The target was a PaaI family thioesterase from Pseudomonadota.

Target sequence: MDQPSVREAEWLAQGYVLWKGSGRFVPAIARVFQRTEDSLRHFRIELRDEHSNGAGRVHGGFISTLADIWLAGALADRLPADARFVTASLQVDFLEALWPGDWIESSIDWCRPGKRLCQVAGRMRSAERDVVAMRAVFSILSPARQGVARDGVRKG

Starting minibinder sequence: GKKSYIELEFNDGGSEGYAIPASNVELAVKAIKAYIKQLKKNRTKEIVKSVVEQMIQQVKENYNSKELLDLLEKYLKELQ

Here is the predicted structure of the unmutated complex.
């Protein structure tokens, strides 16, 4: 793991921590920082050269990945810890170009959990400017059945 | 090997990482204080104690810093 940049060091001093997420994909492609305040997670990332597309600006697909995981994080905070859900739809509007060296943070506008479908909407901001508008629908997975262990099979 | 960051484990399959610059004790002290303050607001005492214990272990194994150990042991005593 590389040393923190000047900006990342400032975030650490403000109580942000490196967020590894669940699974292998996010840590493989991003150094996302998070802080919890009033039960809401706030995410930050400094955009780096390896996130660039062929024209030198940050790849929209990378930004869309961040949108998916940041909206999912907001939903996860409002659901039971064992809840499982998947992205059913994701919409990302790219309001301004982003470049290596820029930084962005999450801002969740609202979260509406439901029994089967959950909706989350928010923005990404850079230096007080809205740079992305984002929203998702998540589908709640049925819990695996517990206690069907006649042969020791565990349901997830 | 010497790590750039302290890593913490809270949940199955994923963990919240905590980054401490290996060569900057002043930043590490500030970051630990800010993080533990946030952690106390958002987590149970048992989780906070577990985090402090993990930090102590990693500092002993990877950094061997008296300043960091003194800070973390003070927090541990306060959490007893």
């Amino acid at each position: 793991m590389d040393q923190p940049s000047v900006r990342e060091a400032e975030w650490l001093a403000q109580g942000y921590v490196l967020w590894k997420g669940s699974g292998r994909f996010v840590p493989a492609i991003a150094r996302v920082f998070q802080r919890t305040e009033d039960s809401l997670r706030h995410f930050r990332i400094e955009l780096r050269d390896e996130h660039s597309n062929g024209a030198g600006r940050v790849h929209g697909g990378f930004i869309s990945t961040l949108a998916d995981i940041w909206l999912a994080g907001a939903l996860a905070d409002r659901l039971p810890a064992d809840a499982r859900f998947v992205t059913a739809s994701l919409q990302v509007d790219f309001l301004e170009a982003l470049w290596p060296g820029d930084w962005i943070e999450s801002s969740i506008d609202w979260c509406r959990p439901g029994k089967r479908l959950c909706q989350v909407a928010g923005r990404m901001r850079s230096a007080e400017r809205d740079v992305v508008a984002m929203r998702a629908v998540f589908s709640i997975l049925s819990p695996a059945r517990q206690g069907v262990a006649r042969d020791g099979v565990r349901k997830g | 090997g010497k790590k750039s960051y302290i890593e913490l484990e809270f949940n199955d399959g994923g963990s919240e990482g905590y980054a401490i610059p290996a060569s900057n004790v002043e930043l590490a002290v500030k970051a630990i204080k800010a993080y533990i303050k946030q952690l106390k607001k958002n987590r149970t005492k048992e989780i906070v104690k577990s985090v402090v214990e993990q930090m102590i272990q990693q500092v002993k194994e990877n950094y061997n810093s008296k300043e960091l150990l003194d800070l973390l042991e003070k927090y541990l005593k306060e959490l007893q």

All structures and changes in binding described here were computed, and none was checked by experiment.

## Mutant 1: position 18

Tyrosine 18, which lay against target Val17 from the binder's second strand, was changed to leucine. Predicted affinity was far lower, and the starting design remained the lead. No reliable complex emerged, suggesting that this design depended on the broad aromatic ring.

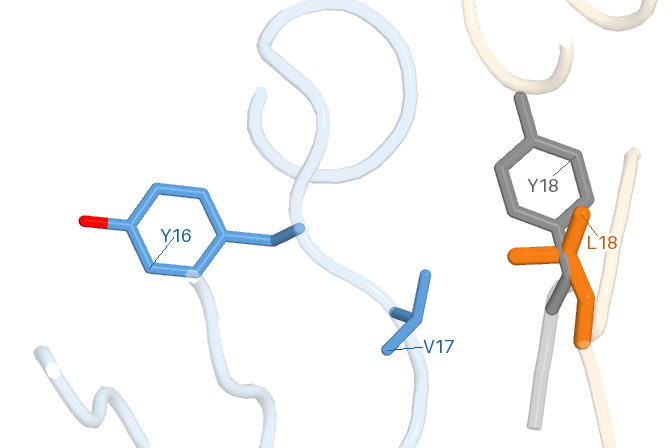
Tyrosine 18 to leucine near target Tyr16 and Val17, with the old side chain gray, the new one orange and target residues blue. Throughout, dashed lines are the polar contacts of just the one model drawn; the text counts only contacts that most of the models share.

## Mutant 2: position 31

Alanine 31, in the binder's first helix, touched target Leu12 and was changed to valine. The mutant was set aside with much lower predicted affinity. Its placement was uncertain, but a branched side chain may have crowded this contact.

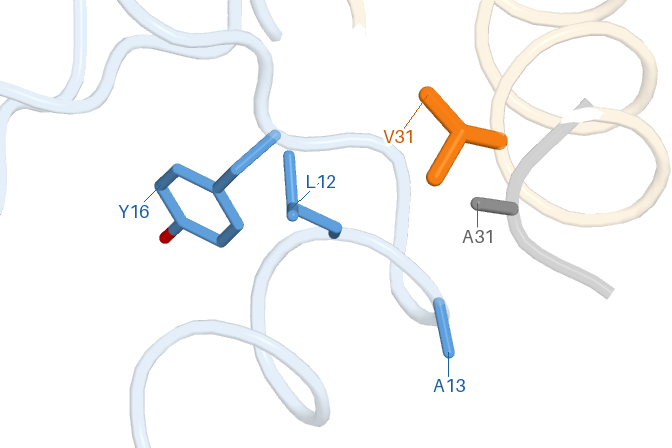
Alanine 31 to valine beside target Leu12, Ala13 and Tyr16.

## Mutant 3: position 16

Glutamate 16, a loop residue with no consistent target contact, was changed to aspartate. Predicted affinity was higher, and this became the current lead. Asp16 hydrogen-bonded to target Trp19, rested on Gly21 and formed a salt bridge with Arg41, while binder Asn42 gained a hydrogen bond to the backbone of target Ser39. Pairing the carboxylate with the arginine probably helped anchor the loop.

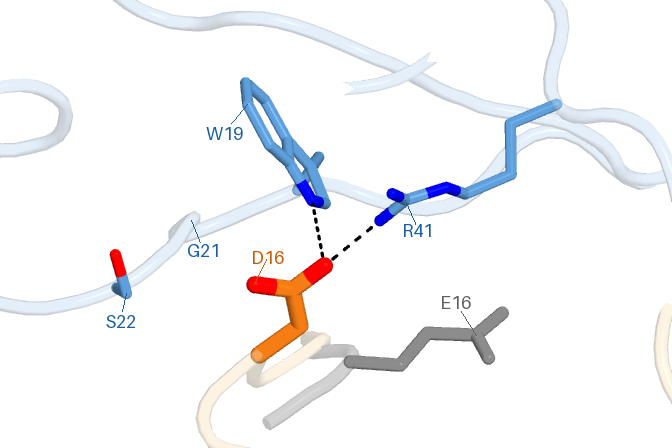
Glutamate 16 to aspartate near target Trp19, Gly21 and Arg41, with the old binder superimposed on the new pose.

## Mutant 4: position 18 with Asp16

Tyrosine 18, now touching target Val17, Trp19 and Gln34, was changed to leucine in the current lead. Predicted affinity was again far lower, and tyrosine stayed. The binder could not be placed reliably, so Asp16 apparently did not make up for the missing ring.

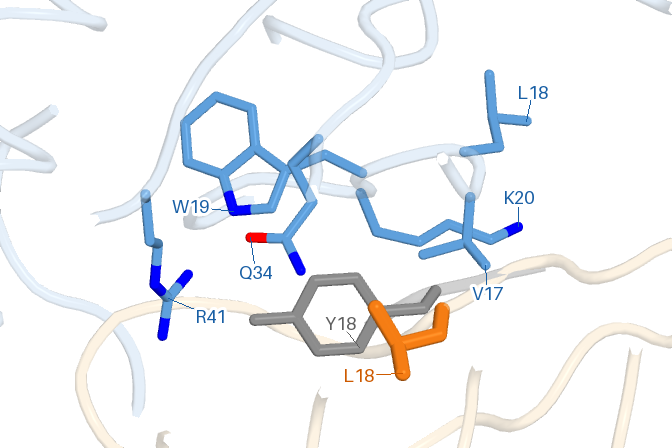
Tyrosine 18 to leucine among target Val17, Trp19 and Gln34.

## Mutant 5: positions 7, 31, 34 and 42

The substitutions were glutamate 7 to lysine, alanine 31 to valine, alanine 34 to leucine and asparagine 42 to serine. Glu7 had formed a salt bridge with target Lys20, and the alanines had touched target Leu12 and Gln14, respectively. Asn42 had hydrogen-bonded to the target backbone at Thr36, Asp38 and Ser39.

With much lower predicted affinity and no dependable complex, the mutant was dropped. Charge repulsion at position 7 and crowding along the helix were both plausible causes.

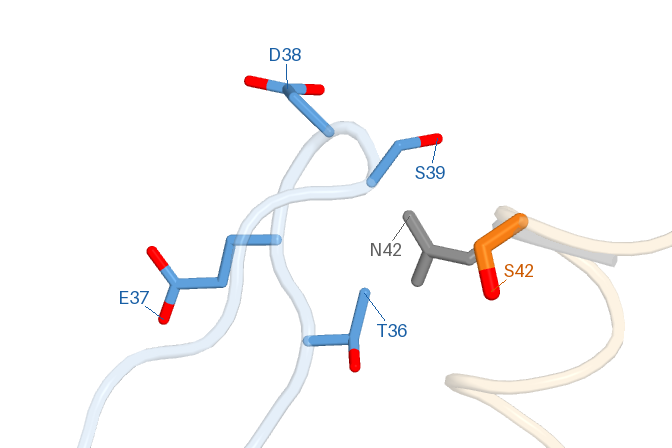
Asparagine 42 to serine near target Thr36, Asp38 and Ser39, overlaid on the earlier pose.

## Mutant 6: positions 5, 7, 16 and 18

This mutant combined tyrosine 5 to phenylalanine, glutamate 7 to lysine, aspartate 16 to lysine and tyrosine 18 to leucine. Tyr5 had touched target Leu18 and hydrogen-bonded to Arg31. The two acids had paired with target Lys20 and Arg41, and Tyr18 had covered target Val17, Trp19 and Gln34.

Predicted affinity was far lower, leaving the lead unchanged. No clear binding mode was found, perhaps partly because both salt bridges had been exchanged for like-charge pairs.

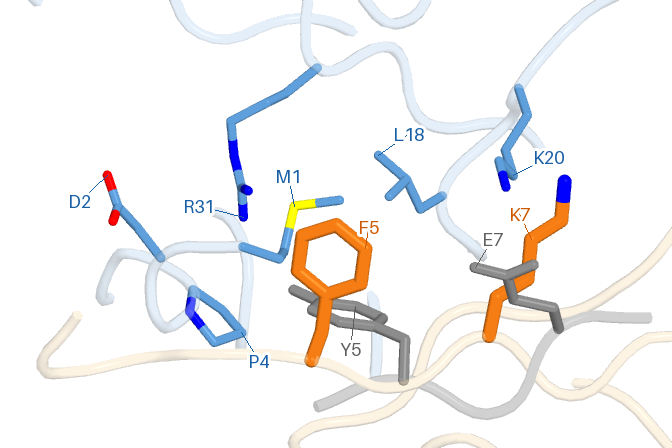
Tyrosine 5 to phenylalanine and glutamate 7 to lysine near target Leu18, Lys20 and Arg31, overlaid on the earlier pose.

## Mutant 7: positions 7, 20, 42 and 43

The changes were glutamate 7 to glutamine, isoleucine 20 to leucine, asparagine 42 to arginine and arginine 43 to proline. On the target, Glu7 had paired with Lys20, Ile20 had touched Val17, Asn42 had bonded to the backbone around Asp38, and Arg43 had grazed Thr36.

The set was discarded for much lower predicted affinity. Its position on the target was unresolved, and the lost charge at position 7 was only one possible cause.

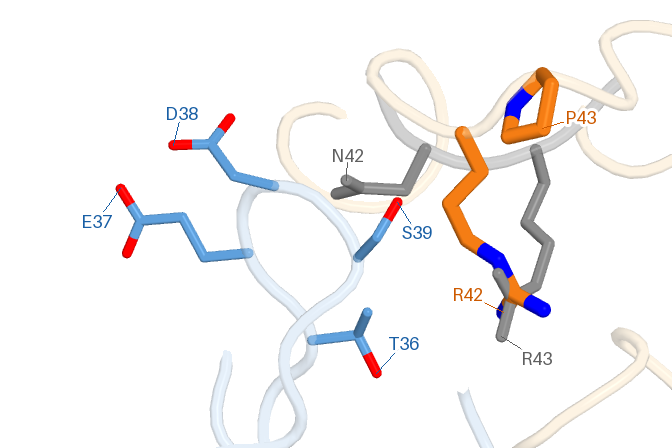
Asparagine 42 to arginine and arginine 43 to proline beside target Thr36 through Ser39.

## Mutant 8: position 35

Tyrosine 35, a helix residue resting on target Val17, was changed to glutamate. Predicted affinity was far lower, and the substitution was not kept. No trustworthy complex formed, possibly because a carboxylate is costly to bury against a nonpolar side chain.

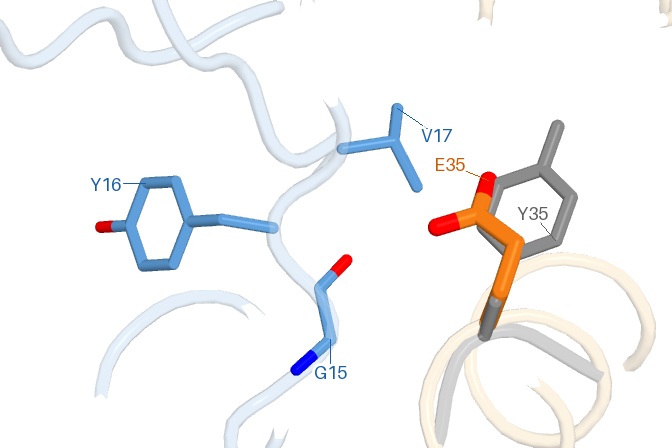
Tyrosine 35 to glutamate near target Gly15, Tyr16 and Val17, overlaid on the earlier pose.

## Mutant 9: positions 18, 21, 35 and 42

The substitutions were tyrosine 18 to leucine, proline 21 to leucine, tyrosine 35 to valine and asparagine 42 to glutamate. Both tyrosines had touched target Val17, with Tyr18 also reaching Trp19 and Gln34. Pro21 had met target Leu12, and Asn42 had bonded to the backbone around target Asp38.

Predicted affinity was far higher, and all four entered the current lead. Binder Leu18 kept the tyrosine's partners, Leu21 reached target Met1, Pro4 and Leu18, and Val35 touched target Gly15 and Val17. Glu42 retained backbone hydrogen bonds to target Asp38 and Ser39 despite lying near Asp38's negative charge.

Elsewhere, binder Glu9 paired with target Lys20, and binder Phe10 met target Val17. Binder Tyr5 traded target Arg31 for Gln3, while binder Ile20 and Leu27 lost their contacts. Joint repacking around target Val17 may explain why leucine was now tolerated at position 18, but no single substitution could be credited.

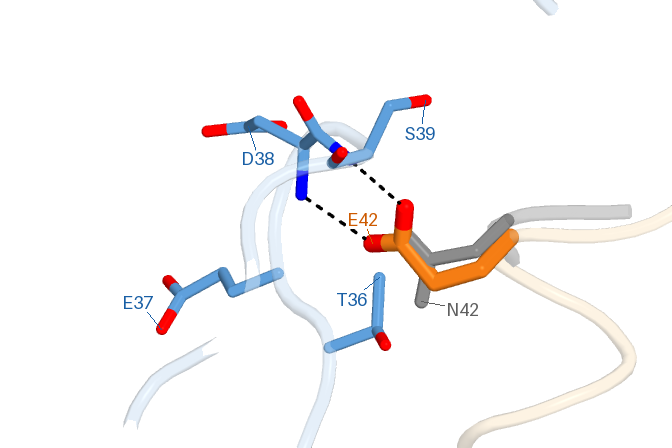
Asparagine 42 to glutamate beside target Thr36, Glu37, Asp38 and Ser39.

## Mutant 10: position 17

Glycine 17, whose backbone hydrogen-bonded to that of target Lys20, was changed to proline. Much lower predicted affinity ruled it out, and the model gave no settled arrangement. Proline lacks an amide hydrogen and restricts backbone angles, either of which could have disrupted the pairing.

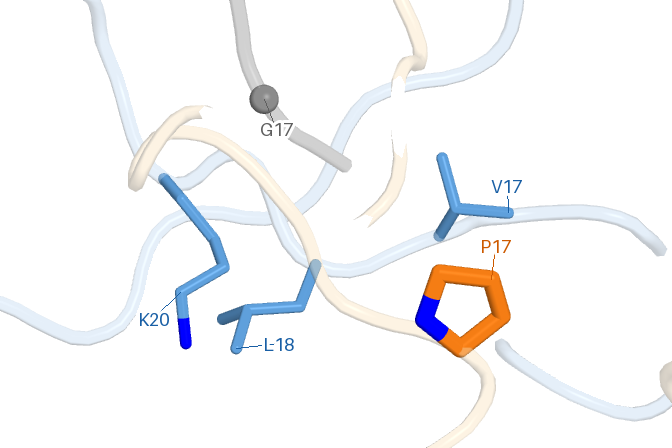
Glycine 17 to proline near target Val17, Leu18 and Lys20, overlaid on the earlier pose.

## Mutant 11: positions 7, 10, 19 and 21

This mutant carried glutamate 7 to tyrosine, phenylalanine 10 to leucine, alanine 19 to valine and leucine 21 to isoleucine. Glu7 had paired with target Lys20, and Phe10 had touched target Val17. Ala19 had shared a backbone hydrogen bond with target Leu18, which binder Leu21 contacted along with target Met1 and Pro4.

Predicted affinity was far lower, so the current lead stood. No reliable complex was obtained, and the lost salt bridge could not be separated from the altered strand packing.

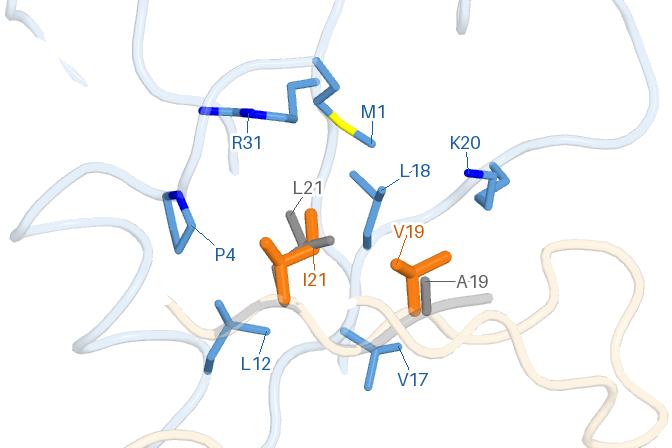
Leucine 21 to isoleucine and alanine 19 to valine near target Met1, Pro4 and Leu18, overlaid on the earlier pose.

## Mutant 12: position 18 with Val35

Leucine 18, nestled against target Val17, Trp19 and Gln34, was changed to methionine. Predicted affinity was much lower, and leucine was retained. The binding mode became uncertain, suggesting that this site required a particular shape as well as hydrophobicity.

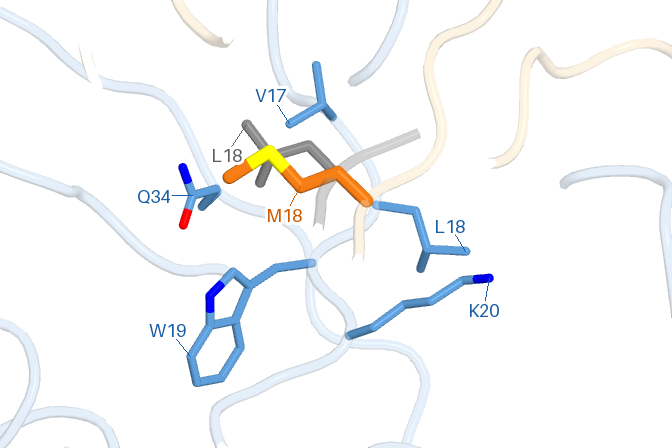
Leucine 18 to methionine among target Val17, Trp19 and Gln34.

## Mutant 13: positions 27 and 44

Leucine 27 was changed to glutamine and threonine 44 to proline; neither old residue had a lasting target contact. The pair gave higher predicted affinity and became the current lead. Gln27 only brushed target Pro4 and Ala9, and Pro44 made no consistent contact, so the interface did not explain the gain.

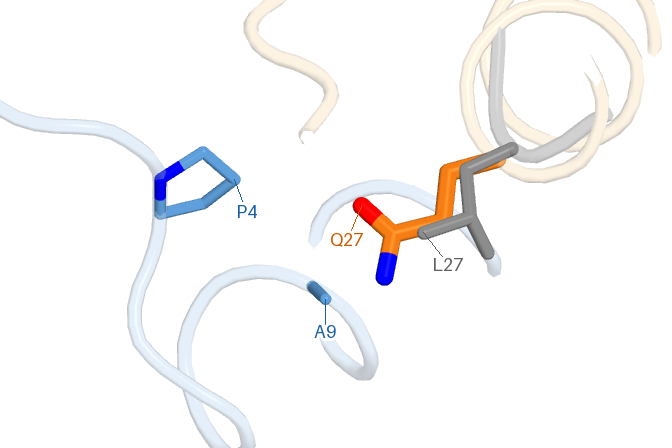
Leucine 27 to glutamine near target Pro4 and Ala9.

## Mutant 14: positions 4, 16, 17 and 34

The changes were serine 4 to proline, aspartate 16 to glutamate, glycine 17 to leucine and alanine 34 to glycine. On the target, Ser4 had grazed Gln3, Asp16 had engaged Trp19, Gly21 and Arg41, Gly17 had bonded to the Lys20 backbone, and Ala34 had touched Ala13.

Predicted affinity was about the same, and the lead was kept. Glu16 preserved the aspartate's contacts, and Leu17 kept the backbone bond while adding contact with target Lys20. Binder Pro4 lost touch with the target, and Gly34 only skimmed it. Small gains and losses may have cancelled.

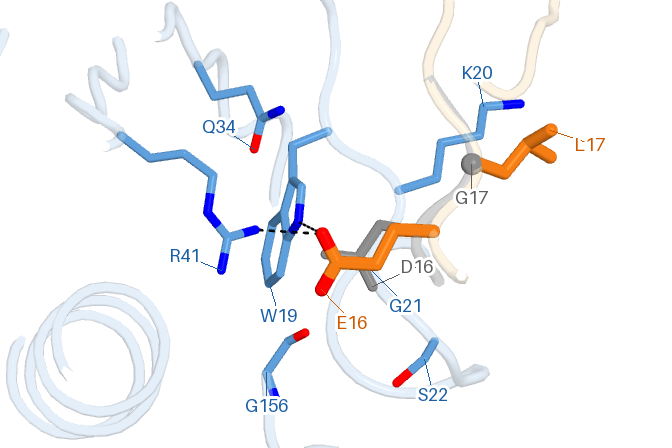
Aspartate 16 to glutamate and glycine 17 to leucine near target Trp19, Lys20, Gly21 and Arg41.

## Mutant 15: position 17

Glycine 17, backbone-bonded to target Lys20, was changed to lysine. Predicted affinity was lower, so glycine stayed. Lys17 made backbone hydrogen bonds to target Lys20 and Gly21 and lay against Lys20. Bringing two positive charges together may have outweighed the added contacts.

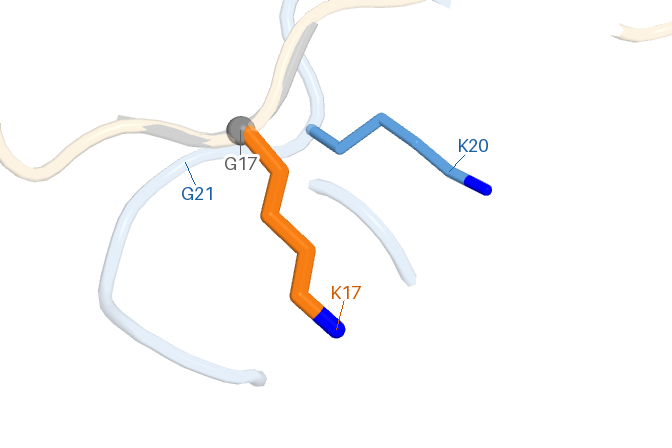
Glycine 17 to lysine beside target Lys20 and Gly21.

## Mutant 16: positions 4, 7, 16 and 31

The substitutions were serine 4 to leucine, glutamate 7 to arginine, aspartate 16 to glutamate and alanine 31 to lysine. Ser4 had brushed target Gln3, the acids had paired with target Lys20 and Arg41, and Ala31 had touched target Leu12.

The mutant had far lower predicted affinity and was not carried forward. It could not be positioned with confidence; charge reversal at position 7 and a long, charged residue at 31 were the likelier causes.

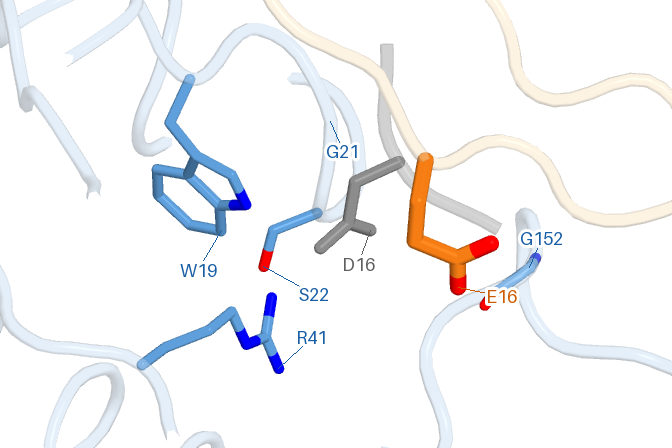
Aspartate 16 to glutamate near target Trp19, Gly21 and Arg41, overlaid on the earlier pose.

## Mutant 17: position 16

Aspartate 16, which engaged target Trp19, Gly21 and Arg41, was changed to glutamate alone. Predicted affinity was essentially unchanged, and aspartate was retained. Glu16 kept those interactions and also touched target Lys155. In this background either acid could evidently reach the site, so chain length alone did not explain the earlier gain from aspartate.

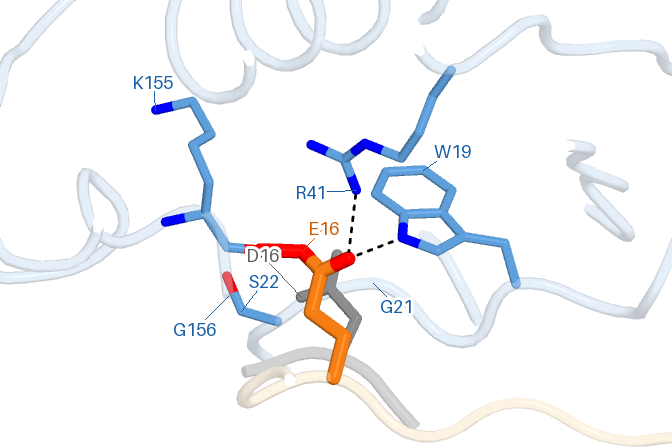
Aspartate 16 to glutamate near target Trp19, Gly21, Arg41 and Lys155.

## The resulting design and the target's preferences

Mutant 13 was the best design overall, with far higher predicted affinity than the start and a confidently modelled interface. It had acquired Asp16, Leu18, Leu21, Gln27, Val35, Glu42 and Pro44.

Final sequence: GKKSYIELEFNDGGSDGLAILASNVEQAVKAIKAVIKQLKKERPKEIVKSVVEQMIQQVKENYNSKELLDLLEKYLKELQ

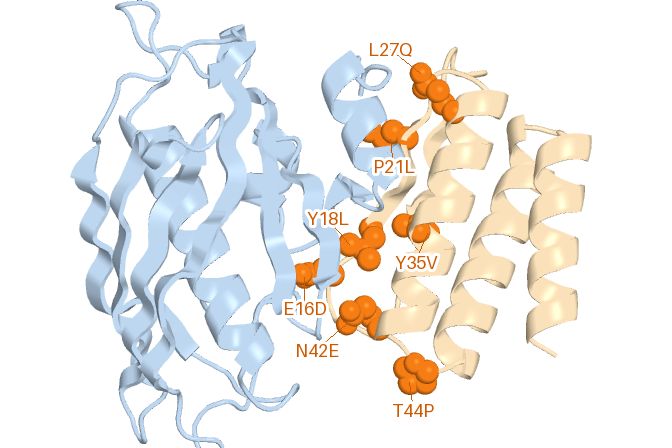
The final complex, with the target pale blue, the binder pale orange and side chains that differ from the start shown as orange spheres.

The predictions favored a binder that paired its backbone, at Gly17 and Ala19, with target Lys20 and Leu18. Around that pairing they favored acids: binder Glu7 and Glu9 facing target Lys20, and aspartate or glutamate at 16 facing target Arg41 and Trp19. Every mutant lacking Glu7 had far lower predicted affinity, although each carried other substitutions.

Nonpolar contact centered on target Val17, covered by binder Phe10, Leu18 and Val35. Leucine at 18 was favored only when it arrived with the changes at 21, 35 and 42. Binder Leu21 lay against target Pro4 and Leu18, small alanines at 31 and 34 met target Leu12 and Ala13, and polar Gln38 and Glu42 bonded to the target backbone at Thr36, Asp38 and Ser39.

The predictions argued against positive charge near target Lys20, proline at binder position 17, methionine at 18, added bulk at 31 and glutamate at 35.